User: The target is a secreted protein, possibly just one domain of it: MKRVVFLLGIFISTASNAQSITTHRYNCGEFRLEMIENSMSKINGEFVTSQKIAALGSGGMKMDMTLMPASNGKMYGFEYIHPDGSKKRWLNVELIRRDMDAPRLIGSFDCKKISD
The starting design is a nanobody: QVQLVESGGGVVQPGRSLRLSCAASGSDGRPAVMGWYRQAPGKQRELVASIKSADGKTNYADSVKGRFTISRDNSKNTMYLQMNSLKPEDTAVYYCYAMWRKIFGPGNYEDTYYWGQGTQVTVSS

Modelled complex:
Amino acid sequence: MKRVVFLLGIFISTASNAQSITTHRYNCGEFRLEMIENSMSKINGEFVTSQKIAALGSGGMKMDMTLMPASNGKMYGFEYIHPDGSKKRWLNVELIRRDMDAPRLIGSFDCKKISD
Amino acid sequence: QVQLVESGGGVVQPGRSLRLSCAASGSDGRPAVMGWYRQAPGKQRELVASIKSADGKTNYADSVKGRFTISRDNSKNTMYLQMNSLKPEDTAVYYCYAMWRKIFGPGNYEDTYYWGQGTQVTVSS
């Protein structure tokens, strides 16, 4: 009896160190937030101008972002909040104005996760 | 305070190579993440490559995988992008980015992200 040697070409030479990019997507009212692992986030398809993330306990986070300017010429501040242990997450949005007499638009929008 | 300075851009023929550098200064310690974005004329900025300081793990856009290699010099806050087999579609302004993590205690951190000013890469035939 002859043995069939199944030579799977299992030379695992180093696969490239590339990993898939993890992105979490949310609809927050009229704003679509894309949170990209180890990267700047996007708001409505635009990379944010600035980004700071702070922990909120062991499982929550706060993310402060700006578009200065956004593609429409306006300047926005964004505050994403996900409290530790909460299923709720929301985006606070303000319009940054150079004119001190102009009203500052403030909105708070619940965020709903978009399917992966 | 934090400064990211790109260098190594230029004009090259298709199939040639370039090496970009990004030197980080003005902050304590090493960045937790460094990487490259690019923006071609009339297009949105896109991620090209990133590298994590802690484990050296890399991430690449599909369009550059196998041609570009990101690395860093462990002795300094400098990152490199080796760009081989350059194509006309690689023509863009390349931006360095970096993230610093401050740790204040268990589960208590702050991550701050910065952009560089950009360096032009032109691949023409």
């Amino acid at each position: 009896m002859k043995r069939v040697v199944f030579l799977l070409g299992i030379f695992i030479s180093t696969a490239s160190n590339a990993q898939s990019i993890t992105t979490h997507r949310y609809n927050c009212g009229e704003f679509r937030l894309e949170m990209i692992e180890n990267s700047m986030s996007k708001i409505n398809g635009e990379f944010v101008t600035s980004q700071k993330i702070a922990a909120l306990g062991s499982g929550g986070m706060k993310m402060d972002m700006t578009l200065m300017p956004a593609s429409n010429g306006k300047m926005y501040g964004f505050e994403y909040i996900h409290p530790d242990g909460s299923k709720k997450r929301w985006l606070n949005v303000e319009l940054i104005r150079r004119d001190m007499d102009a009203p500052r638009l403030i909105g708070s929008f619940d965020c709903k996760k978009i399917s992966d | 305070q934090v400064q990211l300075v790109e260098s190594g851009g230029g004009v090259v023929q298709p199939g040639r190579s370039l090496r970009l550098s990004c030197a980080a200064s003005g902050s304590d310690g090493r960045p937790a993440v460094m990487g490259w974005y690019r923006q071609a004329p009339g297009k949105q900025r896109e991620l090209v490559a990133s590298i994590k300081s802690a484990d050296g793990k890399t991430n690449y856009a599909d369009s550059v995988k196998g041609r570009f290699t990101i690395s860093r010099d462990n002795s300094k806050n400098t990152m490199y992008l080796q760009m081989n087999s350059l194509k006309p579609e690689d023509t863009a302004v390349y931006y360095c980015y970096a993230m610093w993590r401050k740790i204040f205690g268990p589960g208590n951190y702050e991550d701050t992200y910065y952009w560089g000013q950009g360096t032009q890469v032109t691949v023409s035939s």
How does it sit?

Advisor: Its CDR3 runs along a target strand, with Y109, D111 and Y113 making backbone hydrogen bonds to target A55, I53 and Q51. Binder E110 forms a salt bridge with target K52, and framework residues Y37, R45 and W115 gather around target F47. Numbering is sequential along each chain, not an antibody scheme. All structures and binding effects here are model predictions, so experiments might show otherwise.

User: What does T58A/G107V/Y109K/Y113R do?

Advisor: Y109 rests on target A55 and Y113 on S39, M40, Q51 and I53, while T58 and G107 only graze the target. Predicted binding is greatly reduced, and no reliable pose emerges. Replacing two packed rings with flexible cations is a plausible cause, though the swaps cannot be separated.

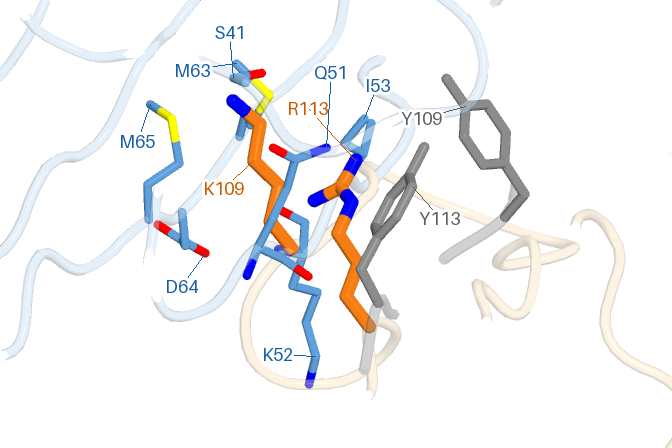
Y113R and Y109K are overlaid on the earlier pose near target Q51 and I53, with old side chains gray, new ones orange and target residues blue. Only one of the repeated predictions is pictured each time, with dashes for its possible hydrogen bonds; some don't hold up in repeat predictions, and the text doesn't count them.

User: And G107L/Y109D?

Advisor: G107 skims target A55 and G57, close to where Y109 packs. The pair is predicted to destabilize the complex severely, leaving its arrangement uncertain. Aspartate may suit this nonpolar spot poorly, or the loop may need glycine's flexibility.

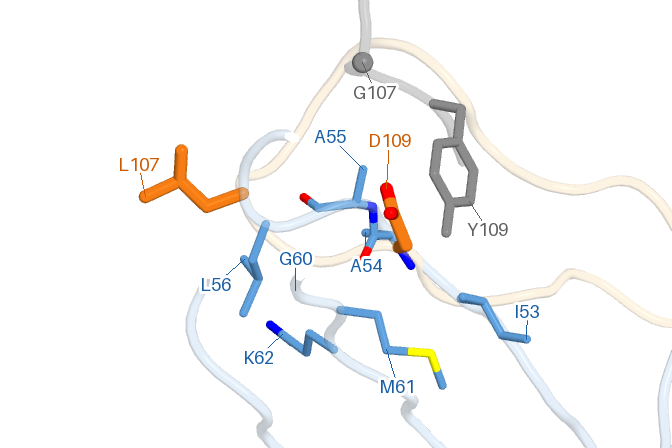
Y109D and G107L are overlaid on the earlier pose near target I53 and A55.

User: What about Y109F/Y113L?

Advisor: Both tyrosines pair with the target strand, at A55 and Q51. Predicted binding is reduced. The pose shifts, F109 meets target I53, L113 touches only M40, and both backbone bonds disappear. Leucine may be too small to cover Y113's broad patch.

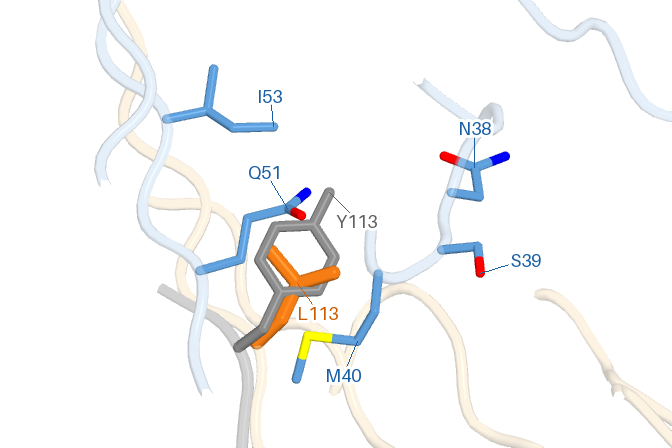
Y113L is shown near target M40, Q51 and I53.

User: How does N59D/Y109E fare?

Advisor: N59 in CDR2 lies against target I21, and Y109 against A55. Predicted binding is sharply reduced, with no dependable placement. Both swaps put charge beside nonpolar side chains, which is probably costly.

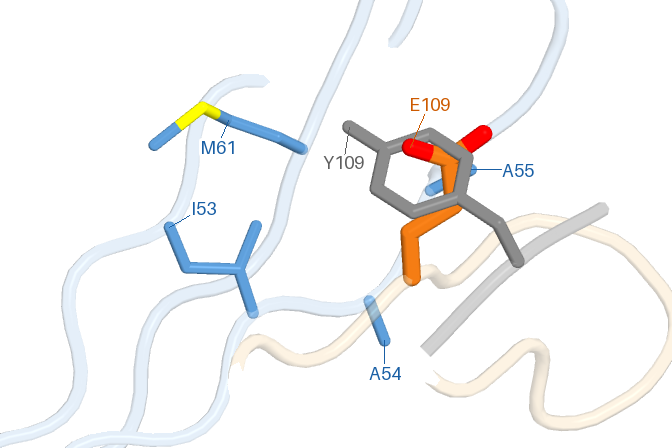
Y109E is overlaid on the earlier pose near target I53 and A55.

User: And Y97R/Y109R?

Advisor: Y97 hydrogen-bonds to the backbone of target N38, while Y109 holds A55. This round is predicted to destabilize the complex strongly. The pose is unresolved, but arginines may be poor substitutes for the rings' flat surfaces.

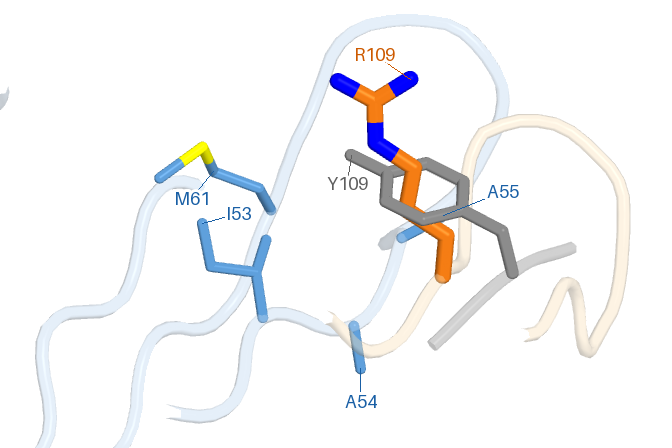
Y109R is overlaid on the earlier pose near target A55 and M61.

User: What happens with D111E/T112L?

Advisor: In CDR3, D111 pairs with the backbone of target I53, and T112 brushes Q51 and K52. Predicted binding is improved, making this the current lead. E111 keeps the backbone bond and L112 packs against target K52, although binder L47 leaves target I21. Leucine against lysine's hydrocarbon stem may explain the gain, but neither swap is isolated.

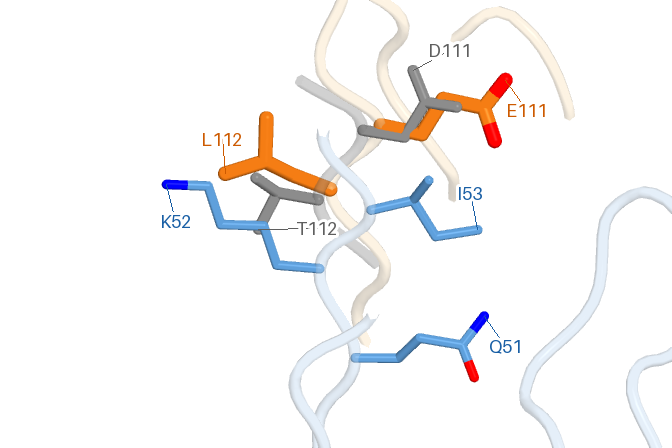
D111E and T112L are shown beside target Q51, K52 and I53.

User: What about N59F/Y97E/R101Y/Y109S on that lead?

Advisor: N59 touches target I21, Y97 engages N38 through M40, R101 grazes N38, and Y109 covers I53 and A55. Predicted binding is greatly reduced, and the nanobody has no clear position. Losing both tyrosines may remove too much packing.

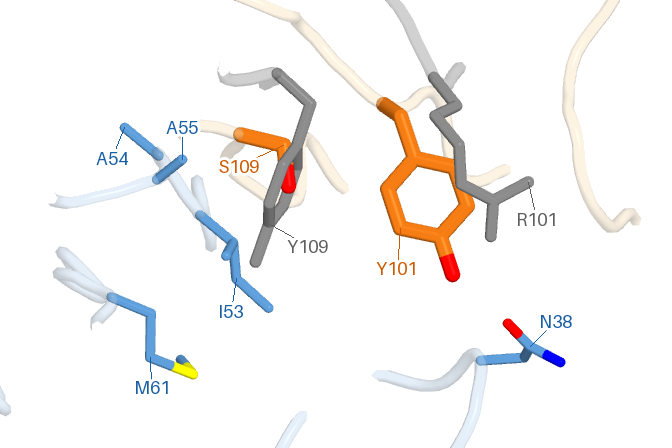
Y109S and R101Y are overlaid on the earlier pose near target N38, I53 and A55.

User: And K52Y/E111K?

Advisor: The binder's K52 just reaches target N38, and E111 bonds to the backbone of I53. The complex is predicted to be much less stable, without a trustworthy pose. Reversing a charge near the target's K52 could cause repulsion, or tyrosine could crowd CDR2.

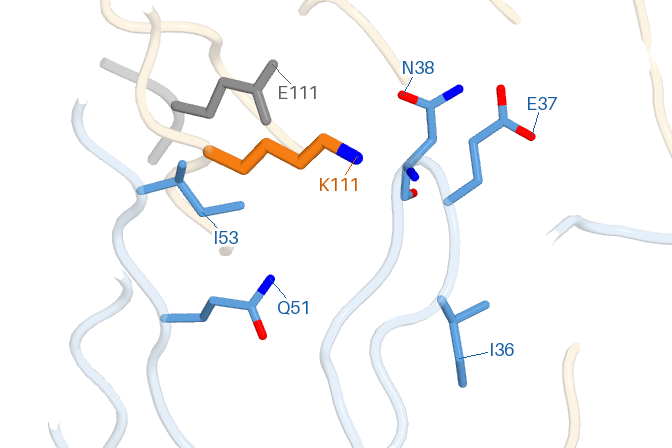
E111K is overlaid on the earlier pose near target N38, Q51 and I53.

User: What does T58I/Y114D do?

Advisor: T58 lightly touches target N17, as Y114 does M40. Predicted binding is heavily reduced. The pose moves, and neither new residue keeps a contact. Such marginal contacts hardly explain the loss, though Y114 might support the shape of CDR3.

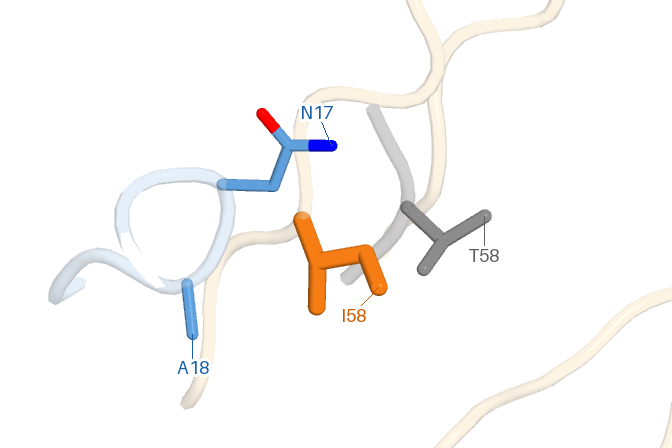
T58I is shown near target N17 and A18.

User: How about G29S/S50R?

Advisor: Neither G29 in CDR1 nor S50 in CDR2 consistently touches the target. The pair is predicted to stabilize the complex and joins the current lead. S29 still makes no lasting contact, but R50 lies against target I21 and hydrogen-bonds to S39 and the E37 backbone. Arginine's reach and donor groups probably help, although it is not tested alone.

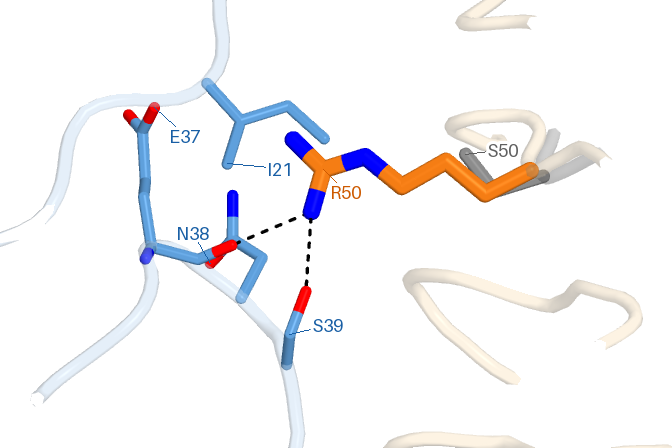
S50R is shown with target I21, E37 and S39.

User: And K57N/Y109A?

Advisor: K57 skims target Q19, while Y109 covers I53 and A55. Predicted binding is greatly reduced. A109 keeps the backbone bond but loses the packing, and binder M99 and R101 lose their contacts with target N38. Backbone pairing alone seems insufficient here.

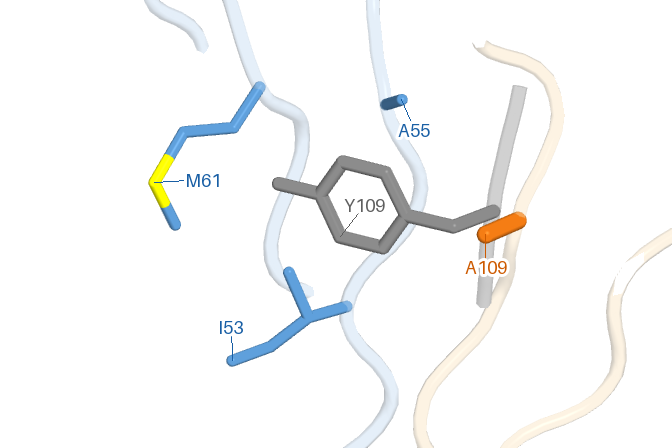
Y109A is shown near target I53, A55 and M61.

User: What happens with Y97I/Y109L?

Advisor: Y97 bonds to the target's N38 backbone and rests on S39, and Y109 lies over I53 and A55. The swaps are predicted to destabilize the complex greatly. I97 meets target M40 instead, L109 keeps only its backbone bond, and binder M99 and R101 again release N38. Hydrophobicity apparently cannot replace tyrosine's shape and hydroxyl.

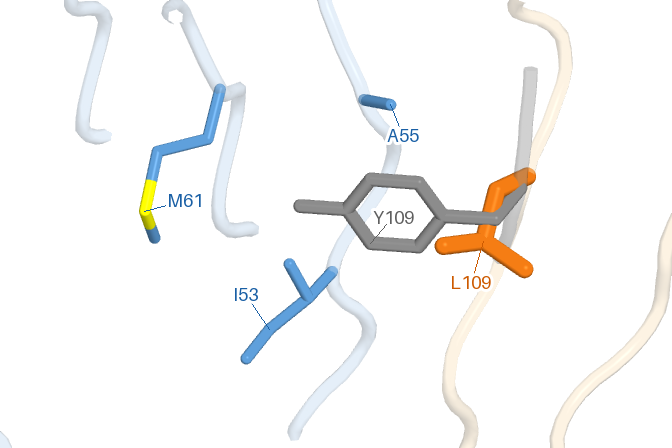
Y109L is shown near target I53, A55 and M61.

User: What about R50V/R101S?

Advisor: R50 engages target I21, E37 and S39, and R101 hydrogen-bonds to N38. Predicted binding is sharply reduced. Neither replacement holds the target, the pose shifts, binder M99 and Y113 leave target N38, and W115 leaves target F47. The short side chains probably cannot span the gap.

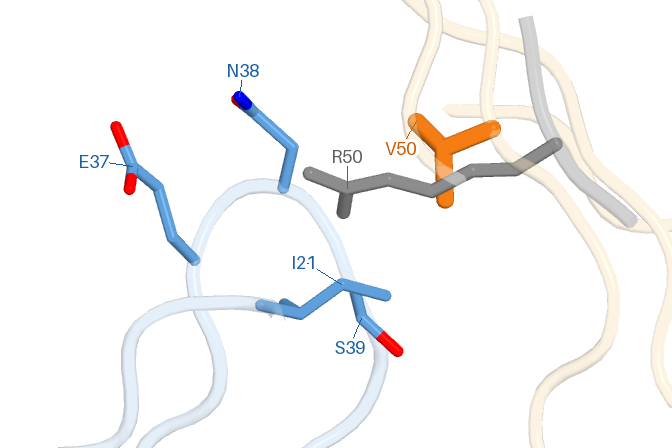
R50V is shown with target I21, E37 and S39.

User: And Y97Q/E111D/Y113S/Y114R?

Advisor: Y97 and Y113 contact the target loop around S39, E111 and Y113 pair with the strand, and Y114 grazes M40. A large destabilization is predicted, with no settled pose. Since the starting design accommodates D111, the lost rings are likelier causes.

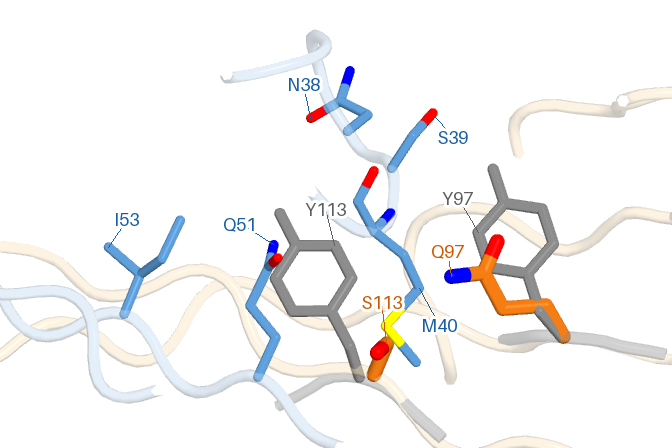
Y113S and Y97Q are overlaid on the earlier pose near target N38, S39 and M40.

User: How does R50Y/Y97R fare?

Advisor: Both old residues hydrogen-bond to the target's E37 to S39 stretch. Predicted binding is greatly reduced, and no convincing pose remains. Arginine and tyrosine seem not to be interchangeable here, perhaps because each bond needs a particular reach and angle.

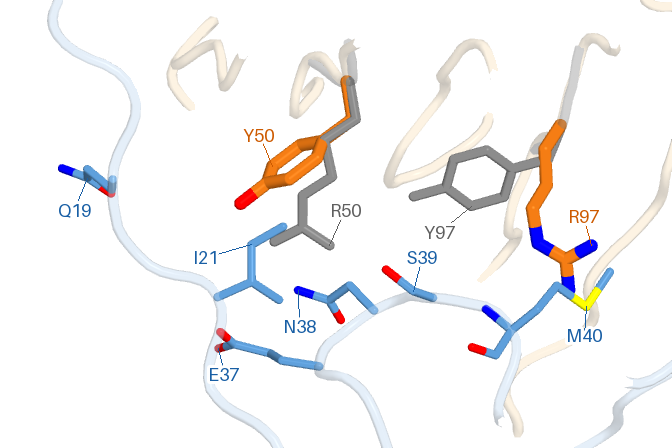
Y97R and R50Y are overlaid on the earlier pose near target I21, E37, N38 and S39.

User: What does N108D/Y109T do?

Advisor: N108 brushes target A55, and Y109 packs against I53 and A55. Predicted binding is reduced. D108 has no lasting contact, T109 retains only the backbone bond, and binder R101 loses its bond to target N38. This again suggests that the ring's packing matters.

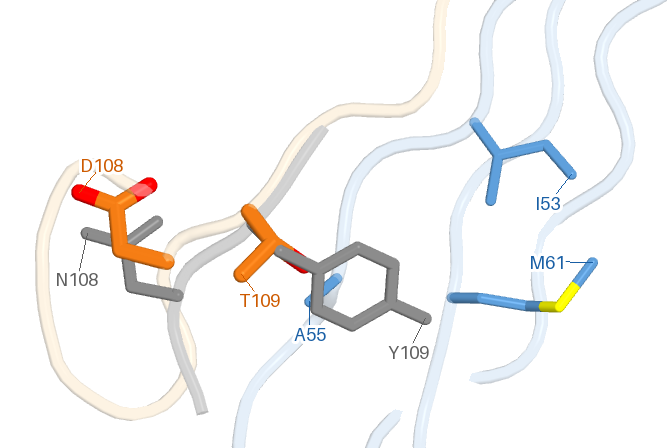
Y109T and N108D are shown near target I53 and A55.

User: And D28T/R30S/D55G/T58I?

Advisor: D28 and R30 in CDR1 and D55 in CDR2 have no regular target contact, and T58 grazes target Q19. Predicted binding is improved, so all four enter the current lead. None of the new residues holds the target, but binder K52 gains a salt bridge to target E37. The effect may be indirect, through loop shape or local charge, and no single swap can be credited.

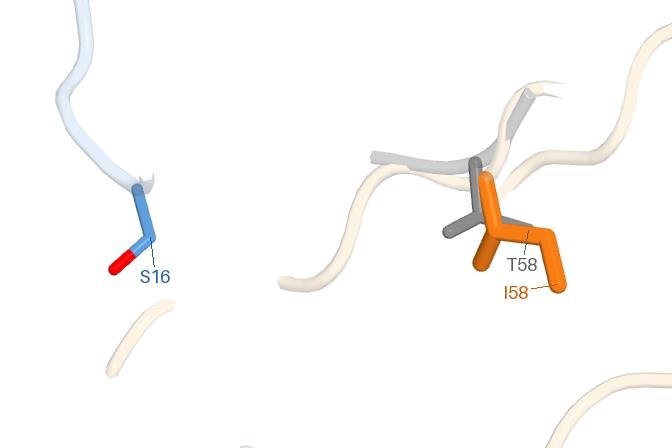
T58I is shown near target S16.

User: Which design is best overall?

Advisor: It carries D28T/G29S/R30S/S50R/D55G/T58I/D111E/T112L, with a confidently modelled interface and predicted binding greatly improved over the start: QVQLVESGGGVVQPGRSLRLSCAASGSTSSPAVMGWYRQAPGKQRELVARIKSAGGKINYADSVKGRFTISRDNSKNTMYLQMNSLKPEDTAVYYCYAMWRKIFGPGNYEELYYWGQGTQVTVSS

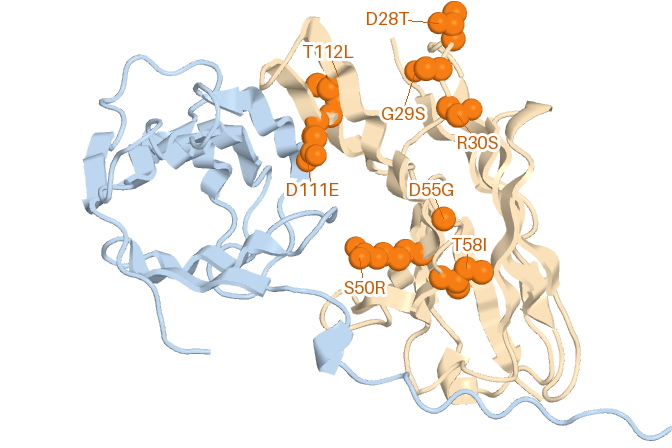
The whole final complex shows the target in pale blue and the binder in pale orange, with side chains changed from the start as orange spheres.

User: What does this target want from a binder?

Advisor: The predictions favor a CDR3 that pairs with the backbone of target Q51, I53 and A55 and adds side-chain packing. That means tyrosine at 109 over I53 and A55, and tyrosine at 113 spanning the strand and the N38 to M40 loop. Target K52 is met by an acid at binder 110 and a leucine at 112, with glutamate retained at 111.

Around target E37 to S39, they favor long hydrogen-bond donors, namely binder R50, K52 and R101, along with keeping Y97. Framework Y37, R45 and W115 cover target F47, though no round varies them.

The predictions argue against small or charged replacements for the CDR3 tyrosines, shortening the two arginines, and placing acids against target I21 or A55. Because every round combines swaps, these preferences remain inferences from recurring patterns.